The target is an AMP-binding enzyme C-terminal domain-containing protein.

Target sequence: MILSSGFNVYPREIDEVMYTHPKVLRACAVGVPDEKRGESVKLFIVLKPGATMTESEAIDYCKVRLSAYKVPKYVEFIDELPLTAIGKPDRKVLKQRELEKLKS

Starting antibody Fv, with heavy (HC) and light (LC) chains each numbered sequentially: VH: EVQLVQSGAEVKKPGESLNISCKASGYSFTDHDIAWVRQLPGKGLEWMGIILLRISITRYSPSFQGQVTISADKSISTAYLQWRSLKASDSAVYYCARLKLSNGGSDLWGRGTLVTVSS VL: QSVLTQPPSVSGAPGQRVTISCAGSSSNIGAGDDVYWYQQLPGTAPKLLIYGNNKRPSGVPDRFSGSKSGTSASLAITGLQAEDEADYYCQSDGSSPNAEIVFGTGTKVTVL

The predicted pose of the binder on its target:
């Protein structure tokens, strides 16, 4: 659960939208600290081999499919997601990495 | 129609090999994952393992590691559960289930394959 | 070993509310694992009832609700109906680094 501007945002709902995109291999939304919102949504995307996408394209894809408060503020493209023991995207590892970036 | 069609019931003897199948239709096979679940007679559900079809990775419950092999043939949208040497204790119903990537739940199930292993 | 413990059975009259507990641990539910619930009618395959702790798939009546608190989860059935007589299983998603994916021990719901 991500708490953004007083709204509860369920990160799998954002992932669900991104999984409909033909270029997307994996997606994982997490909450990151935000001074104005409490948290904001950061979306991590792994693209299919040979595919390209910009941050604006990913955000626009979400805008037409999600309520405004659920739309990611940030998008990062990565080569692979950290995985849990059962092979699902590990939101906790991603969130922890983002928190450590903010401490520097 | 969106469905998982499992191979038919099997009657086997201890020591025999077995390969049961789970054919997906009505959706893009590699967009979701396939899990295998065992149900012993009169008992609850046991998670056996999963194949992550988008990235071709297989993971097993520790209880089933080395006991079975999970695989898939993407060209025919089919997942498999395989034994090299069956035991009487393998008598059970085996389900395949799709894990929908977006919600992480097993939202589509096969009807199950009854495996009976007896001498 | 991680275990999700459920009561073996619960019962209620038609129209009543029943709850099914799913007791986990600090290493699964308490570490933030999502909880799923499955309904298994006699002689049939399981059906997804709740995902993501408290969300219902399309077609699941709103009289089914899930919650999670601390190391435990709960499924509530309000307005109990005869068709709700089934076995119910919770499941953690194994999202924690050392968590195993397991089904709960199962609960038979009886409608009196």
């Amino acid at each position: 659960m991500i708490l953004s501007s007083g709204f509860n945002v369920y990160p799998r709902e954002i992932d669900e939208v991104m999984y409909t995109h033909p270029k997307v291999l994996r997606a994982c939304a997490v909450g990151v600290p935000d001074e104005k919102r409490g948290e904001s949504v950061k979306l991590f995307i792994v693209l299919k081999p040979g595919a390209t996408m910009t941050e604006s394209e990913a955000i626009d894809y979400c805008k037409v499919r999600l309520s405004a408060y659920k739309v990611p503020k940030y998008v990062e493209f990565i080569d692979e997601l950290p995985l849990t023991a059962i092979g699902k995207p590990d939101r906790k590892v991603l969130k922890q990495r983002e928190l450590e970036k903010l401490k520097s | 129609e969106v469905q998982l069609v499992q191979s038919g019931a099997e009657v086997k003897k201890p020591g025999e090999s077995l390969n049961i199948s789970c054919k997906a239709s009505g959706y893009s096979f590699t967009d979701h994952d396939i899990a295998w679940v065992r149900q012993l007679p009169g008992k609850g559900l046991e998670w056996m393992g999963i194949i992550l079809l988008r990235i071709s990775i297989t993971r097993y419950s520790p209880s089933f590691q080395g006991q079975v092999t999970i695989s898939a043939d993407k060209s025919i949208s089919t997942a498999y559960l395989q034994w090299r040497s069956l035991k009487a204790s393998d008598s059970a119903v085996y389900y395949c289930a799709r894990l929908k990537l977006s919600n992480g739940g097993s939202d589509l199930w096969g009807r199950g394959t009854l495996v009976t292993v007896s001498s | 070993q991680s275990v999700l413990t459920q009561p073996p059975s619960v019962s209620g009259a038609p129209g009543q509310r029943v709850t099914i507990s799913c007791a986990g641990s600090s290493s699964n539910i308490g570490a933030g694992d999502d909880v799923y619930w499955y309904q298994q009618l006699p002689g049939t395959a399981p059906k997804l009832l709740i995902y993501g702790n408290n969300k219902r798939p399309s077609g699941v009546p709103d009289r089914f609700s899930g919650s999670k608190s601390g190391t435990s989860a709960s499924l509530a059935i309000t307005g109990l109906q005869a068709e709700d007589e089934a076995d119910y299983y919770c499941q953690s998603d194994g999202s924690s680094p050392n968590a195993e994916i397991v089904f709960g021990t199962g609960t038979k719901v009886t409608v009196l």

All structures and binding outcomes here are computed, and none comes from an experiment.

The first trial makes HC R54G, HC L101F and LC S96K in the starting design, our initial reference. HC Arg54 hydrogen-bonds to the backbone of target Val24 and Leu25, HC Leu101 rests against Tyr19, and LC Ser96 hydrogen-bonds to Lys92. Computed binding goes down. The variant has no reliable placement, so the cause is uncertain, though glycine gives up side-chain contact and the new lysine could repel target Lys92.

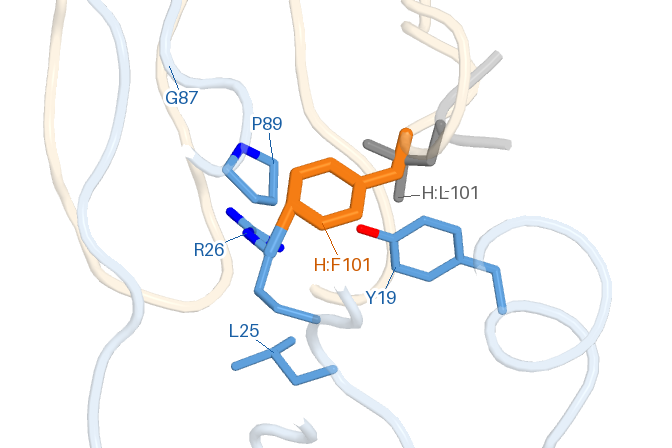
HC L101F near target Tyr19 and Leu25, with the old side chain gray, the new one orange and target residues blue. The close-ups each come from a single predicted structure, whose polar contacts are dashed; only those that persist from model to model count as bonds in the text.

Trial 2 changes CDR-H2 with HC L52Q, R54H and I55R. Leu52 lies against target Gly87, Arg54 bonds to the Val24 and Leu25 backbone, and Ile55 touches Leu25. The predicted effect is negative, and the binding mode is unresolved. One possibility is that an arginine at HC 55 sits badly near target Arg26.

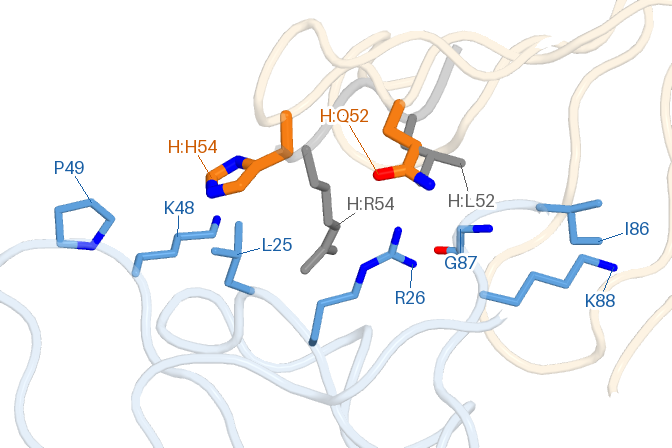
HC R54H and L52Q with target Leu25, Lys48 and Gly87.

Trial 3 pairs HC I50Q with HC N103S. Ile50 only grazes target Ile86, as Asn103 does Arg12. The pair is predicted to weaken binding. No trustworthy complex emerges, and such marginal contacts do not explain the loss.

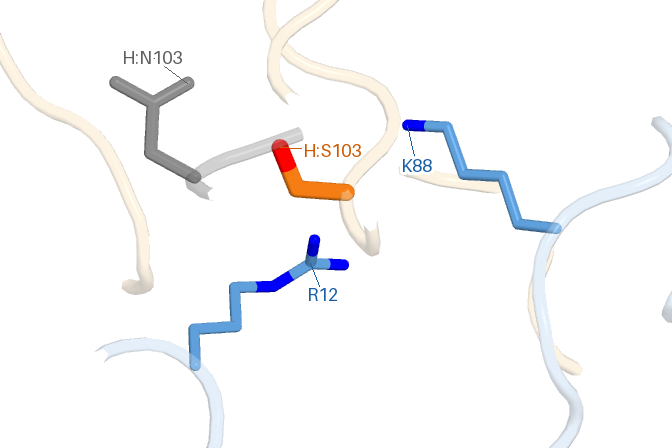
HC N103S beside target Arg12 and Lys88.

Trial 4 makes HC S102T and N103D in CDR-H3, where Ser102 touches target Glu16 and Asn103 brushes Arg12. These mutations are expected to enhance affinity, and the variant becomes the reference. Thr102 lies against target Asp15 and Tyr19, while HC Leu101 adds contact with Glu16. Asp103 forms a salt bridge with Arg12, and its backbone bonds to Lys88. Threonine's extra methyl and the new charge pair plausibly outweigh having Asp103 near the similarly charged Glu16.

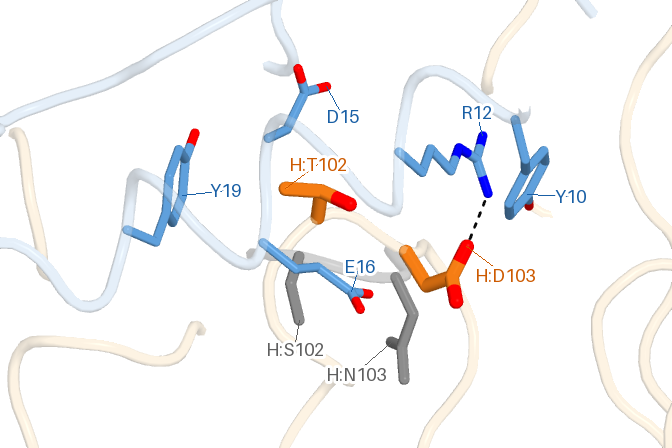
HC S102T and N103D with target Arg12, Asp15, Glu16 and Tyr19.

In trial 5 the mutations are HC D33L and I57V. Asp33, in CDR-H1, forms a salt bridge with target Lys88, while Ile57 just reaches Leu83. Computed binding goes down sharply, leaving no dependable structure. Leucine cannot balance a lysine's charge, so the lost salt bridge is the likelier cause, although it is not tested alone.

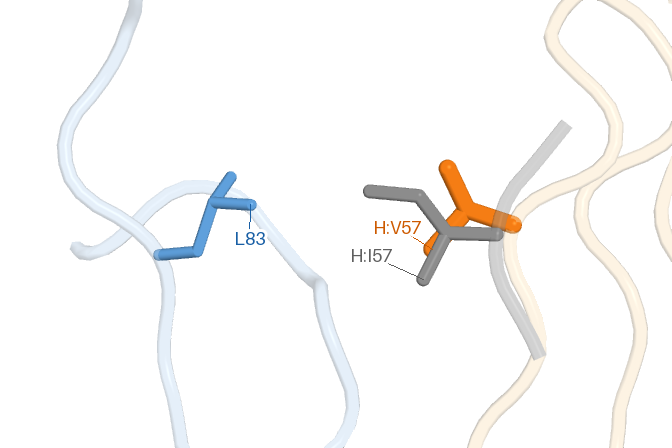
HC I57V next to target Leu83.

Trial 6 tries HC I50Y and L52P, replacing residues that skim target Ile86 and sit against Gly87, respectively. The predicted effect is strongly negative, with no convincing fit. Tyrosine may crowd this target loop, and proline could distort CDR-H2.

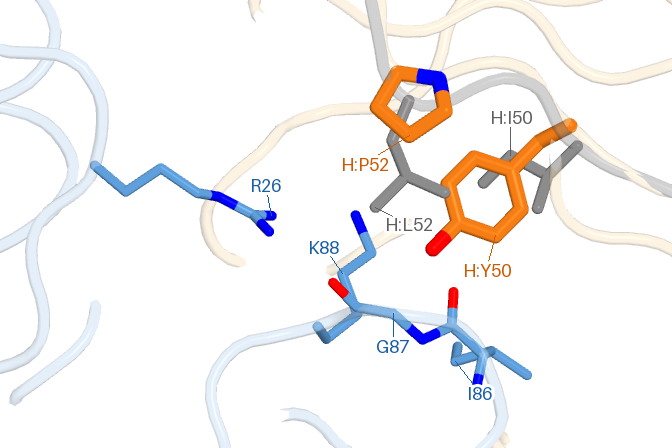
HC I50Y and L52P facing target Ile86, Gly87 and Lys88.

Trial 7 combines HC L52E with LC S96T. Leu52 covers target Gly87, and Ser96 now only brushes Thr84 and Lys92. The combination is expected to reduce affinity greatly, and its placement is uncertain. Glutamine, proline and glutamate at HC 52 have all appeared in losing variants. That suggests leucine's shape and nonpolar surface suit Gly87, though other mutations accompany each one.

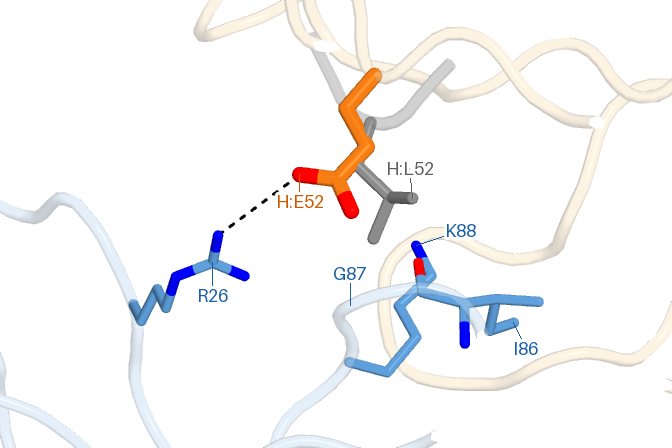
HC L52E with target Arg26, Gly87 and Lys88.

Trial 8 brings together HC R54I and L101F. In this reference Arg54 touches target Tyr19 and bonds to the backbone of Tyr19, Val24 and Leu25, while Leu101 contacts Glu16 and Tyr19. Predicted binding weakens considerably, and the orientation is unclear. The β-branched isoleucine may fit poorly, or phenylalanine may be too bulky against the target helix.

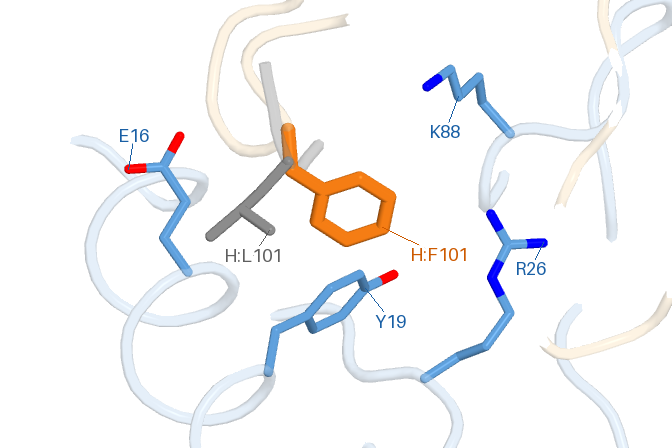
HC L101F with target Glu16 and Tyr19.

Trial 9 makes HC I50R, HC L101F and LC Y36H. Ile50 is in faint contact with target Ile86, Leu101 meets Glu16 and Tyr19, and LC Tyr36 hydrogen-bonds to Arg12. The result is a large drop in computed binding, without a credible complex. Phe101 again accompanies a loss, but the shorter histidine could also miss Arg12, and Arg50 could be repelled by target Lys88.

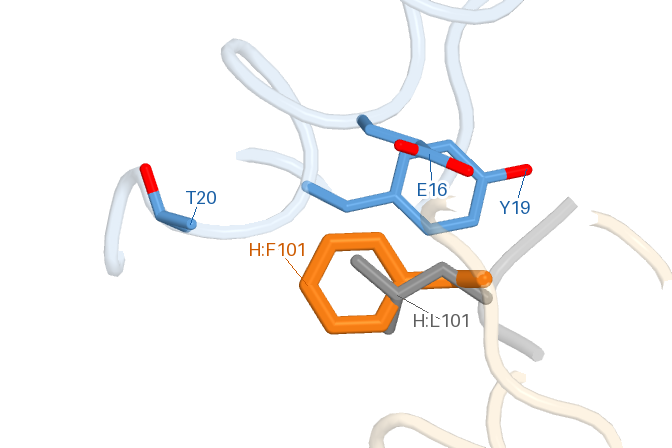
HC L101F beside target Glu16, Tyr19 and Thr20.

Trial 10 pairs HC I55Q with LC E100G. Ile55 leans on target Leu25 and Arg26, whereas Glu100, in CDR-L3, has no persistent target contact. This is predicted to strengthen binding greatly, giving a new reference. Gln55 keeps both contacts and adds a hydrogen bond to the Leu25 backbone, while LC Gly100 lightly touches Ala85 and Ile86.

Nearby, HC Lys100 gains a salt bridge to target Glu16 and a backbone bond to Lys88. HC Arg54 loses its bond to Leu25 and approaches the positive Lys48, HC Arg59 loses its bond to Ala85, and HC Leu101 leaves Glu16. Glutamine's amide probably suits the exposed target backbone, and removing glutamate may ease the approach to a nonpolar loop, but their shares cannot be separated.

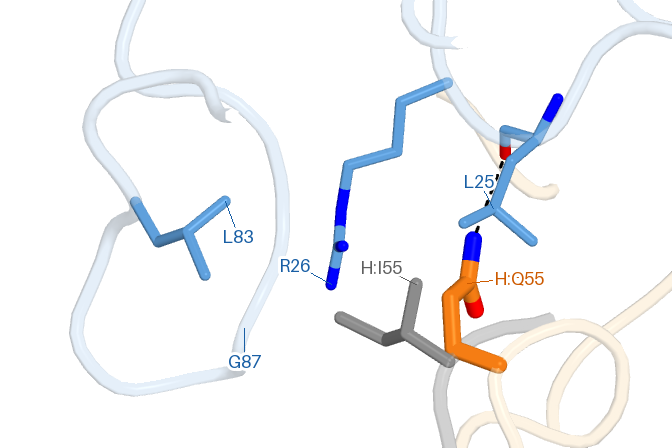
HC I55Q with target Leu25 and Arg26.

Trial 11 makes HC R54M, HC D103W and LC G100F. Arg54 bonds to the backbone of target Tyr19 and Val24 and touches Leu25 and Lys48. Asp103 pairs with Arg12, lies near Glu16 and bonds through its backbone to Lys88. Gly100 grazes Ala85 and Ile86. Computed binding goes up, and this variant takes over as the reference.

Met54 rests on Leu25, Phe100 covers Ala85, and LC Pro97 gains contact with Lys92 and Val93. Trp103 keeps the backbone bond to Lys88, but the salt bridges from HC 103 to Arg12 and from HC Lys100 to Glu16 disappear. Added nonpolar contact and relief of repulsion near target Lys48 and Glu16 seem to compensate. Neither Arg54 nor Asp103 is therefore indispensable in the model.

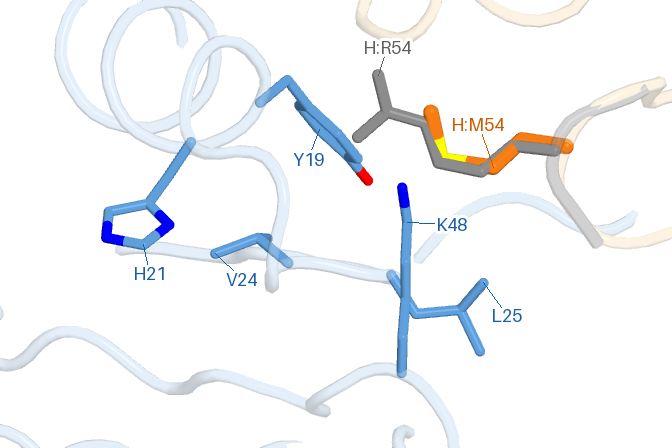
HC R54M with target Val24, Leu25 and Lys48.

Trial 12 tests HC L99F, HC T102S and LC P97L. Leu99 just reaches target Lys88, and Pro97 contacts Lys92 and Val93. Thr102 fits against Asp15, Glu16 and Tyr19, hydrogen-bonding to Glu16 and, through its backbone, to Arg12. A large reduction in affinity is expected. Ser102 retains only Tyr19, Leu97 trades Lys92 for Asp90, and Phe99 adds nothing evident. HC Gln55 also loses its Leu25 bond and Arg26 contact. Threonine's methyl may help seat CDR-H3 on the helix, consistent with trial 4.

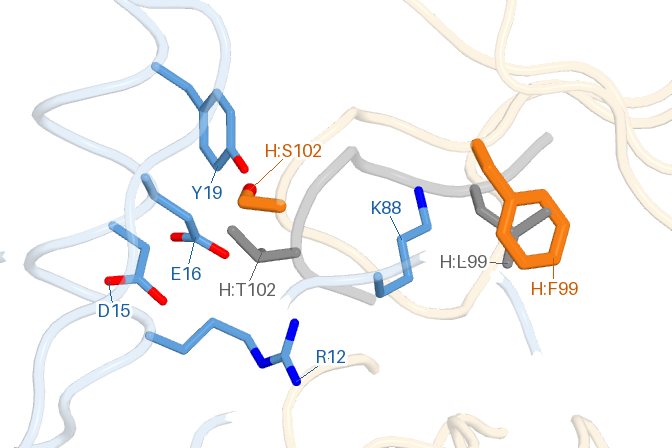
HC T102S and L99F with target Arg12, Glu16, Tyr19 and Lys88.

Trial 13 changes CDR-L3 with LC P97N and F100M. Pro97 sits against target Lys92 and Val93, and Phe100 against Ala85. Computed binding is essentially unchanged, so the reference stays. Asn97 only skims Thr84, while Met100 contacts both Ala85 and Ile86. The gain may offset the loss, or both positions may simply be tolerant.

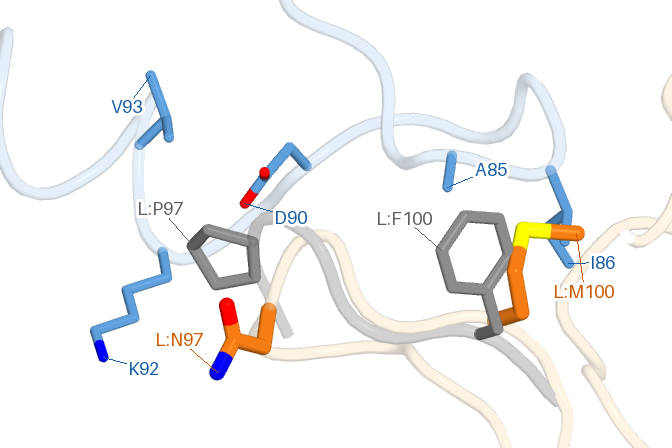
LC P97N and F100M with target Ala85, Ile86, Lys92 and Val93.

Trial 14 makes HC I50E, Q55L and R59F. Ile50 brushes target Ile86 and Lys88, Gln55 bonds to the Leu25 backbone and touches Leu25 and Arg26, and Arg59 lies along Ile86 and Gly87. The predicted effect is heavily negative, and no reliable arrangement is found. Leucine cannot make Gln55's hydrogen bond, and glutamate near Ile86 or a rigid ring at HC 59 may also fit poorly.

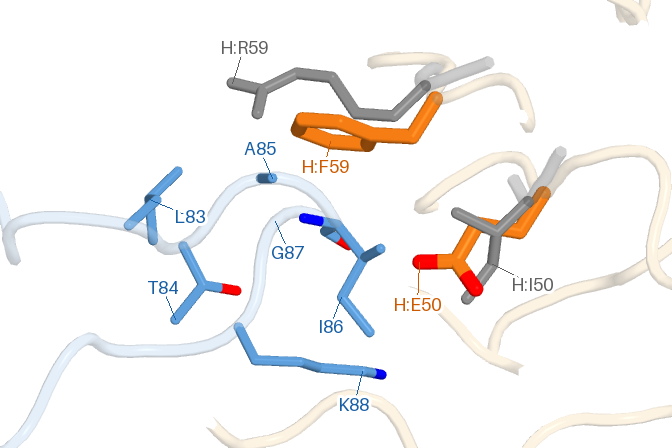
HC R59F and I50E facing target Ile86, Gly87 and Lys88.

Trial 15 combines HC R59K, HC L99F and LC F100M. Arg59 spans target Ile86 and Gly87, Leu99 grazes Lys88, and Phe100 covers Ala85. The set is predicted to weaken binding substantially. Lys59 keeps only Gly87, and Phe99 and Met100 make just faint contacts. HC Gln55 loses its Leu25 bond and Arg26 contact, and LC Pro97 leaves Lys92. Since Met100 appears in the neutral trial 13, suspicion falls on the HC mutations. Phe99 accompanies the same Gln55 losses in trial 12, so it may shift the fit.

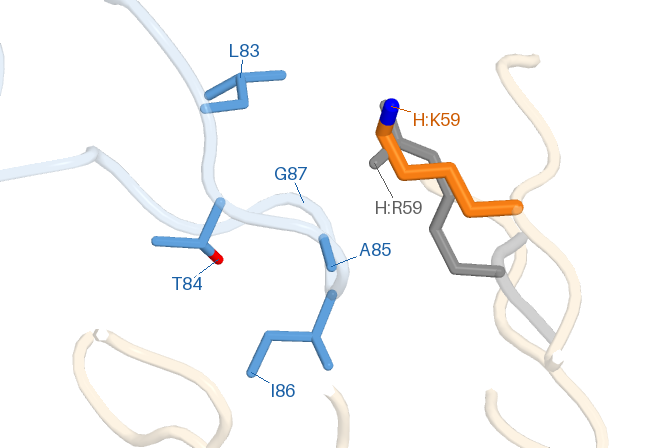
HC R59K with target Ala85, Ile86 and Gly87.

The best design overall comes from trial 11. It carries HC R54M, I55Q, S102T and N103W plus LC E100F, and is predicted to bind far more strongly than the start, with a confidently modelled interface.

Final sequence: VH: EVQLVQSGAEVKKPGESLNISCKASGYSFTDHDIAWVRQLPGKGLEWMGIILLMQSITRYSPSFQGQVTISADKSISTAYLQWRSLKASDSAVYYCARLKLTWGGSDLWGRGTLVTVSS VL: QSVLTQPPSVSGAPGQRVTISCAGSSSNIGAGDDVYWYQQLPGTAPKLLIYGNNKRPSGVPDRFSGSKSGTSASLAITGLQAEDEADYYCQSDGSSPNAFIVFGTGTKVTVL

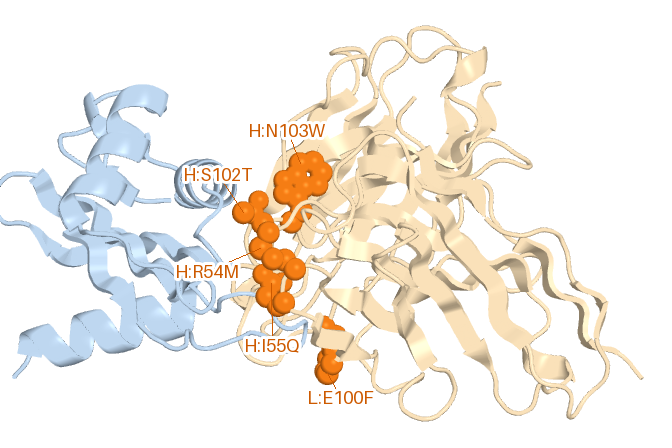
The final complex, with the target pale blue, the binder pale orange and side chains that differ from the start as orange spheres.

For this target, the predictions favor nonpolar coverage of the loop from Ala85 to Gly87, supplied by HC Trp47, Leu52 and the long Arg59 side chain, along with LC Phe100 and Ile101. They favor acidic partners for the basic residues: HC Asp33 for target Lys88, and LC Asp34 and Asp93 for Arg12. The CDR-H3 backbone also bonds to Lys88, and the LC Ala31 backbone to Lys92.

Against the target helix bearing Glu16 and Tyr19, the preferred residues are leucine at HC 101 and threonine at HC 102. Near target Leu25, the model prefers a flexible, uncharged methionine at HC 54 and a hydrogen-bonding glutamine at HC 55. LC 97 and 100 appear to allow more variation.

The changes to avoid are removing the HC Asp33 charge, replacing HC Ile50, Leu52 or Arg59, putting phenylalanine at HC 99 or 101, and shrinking HC Thr102. Every trial changes several residues, so these preferences remain inferences from combinations.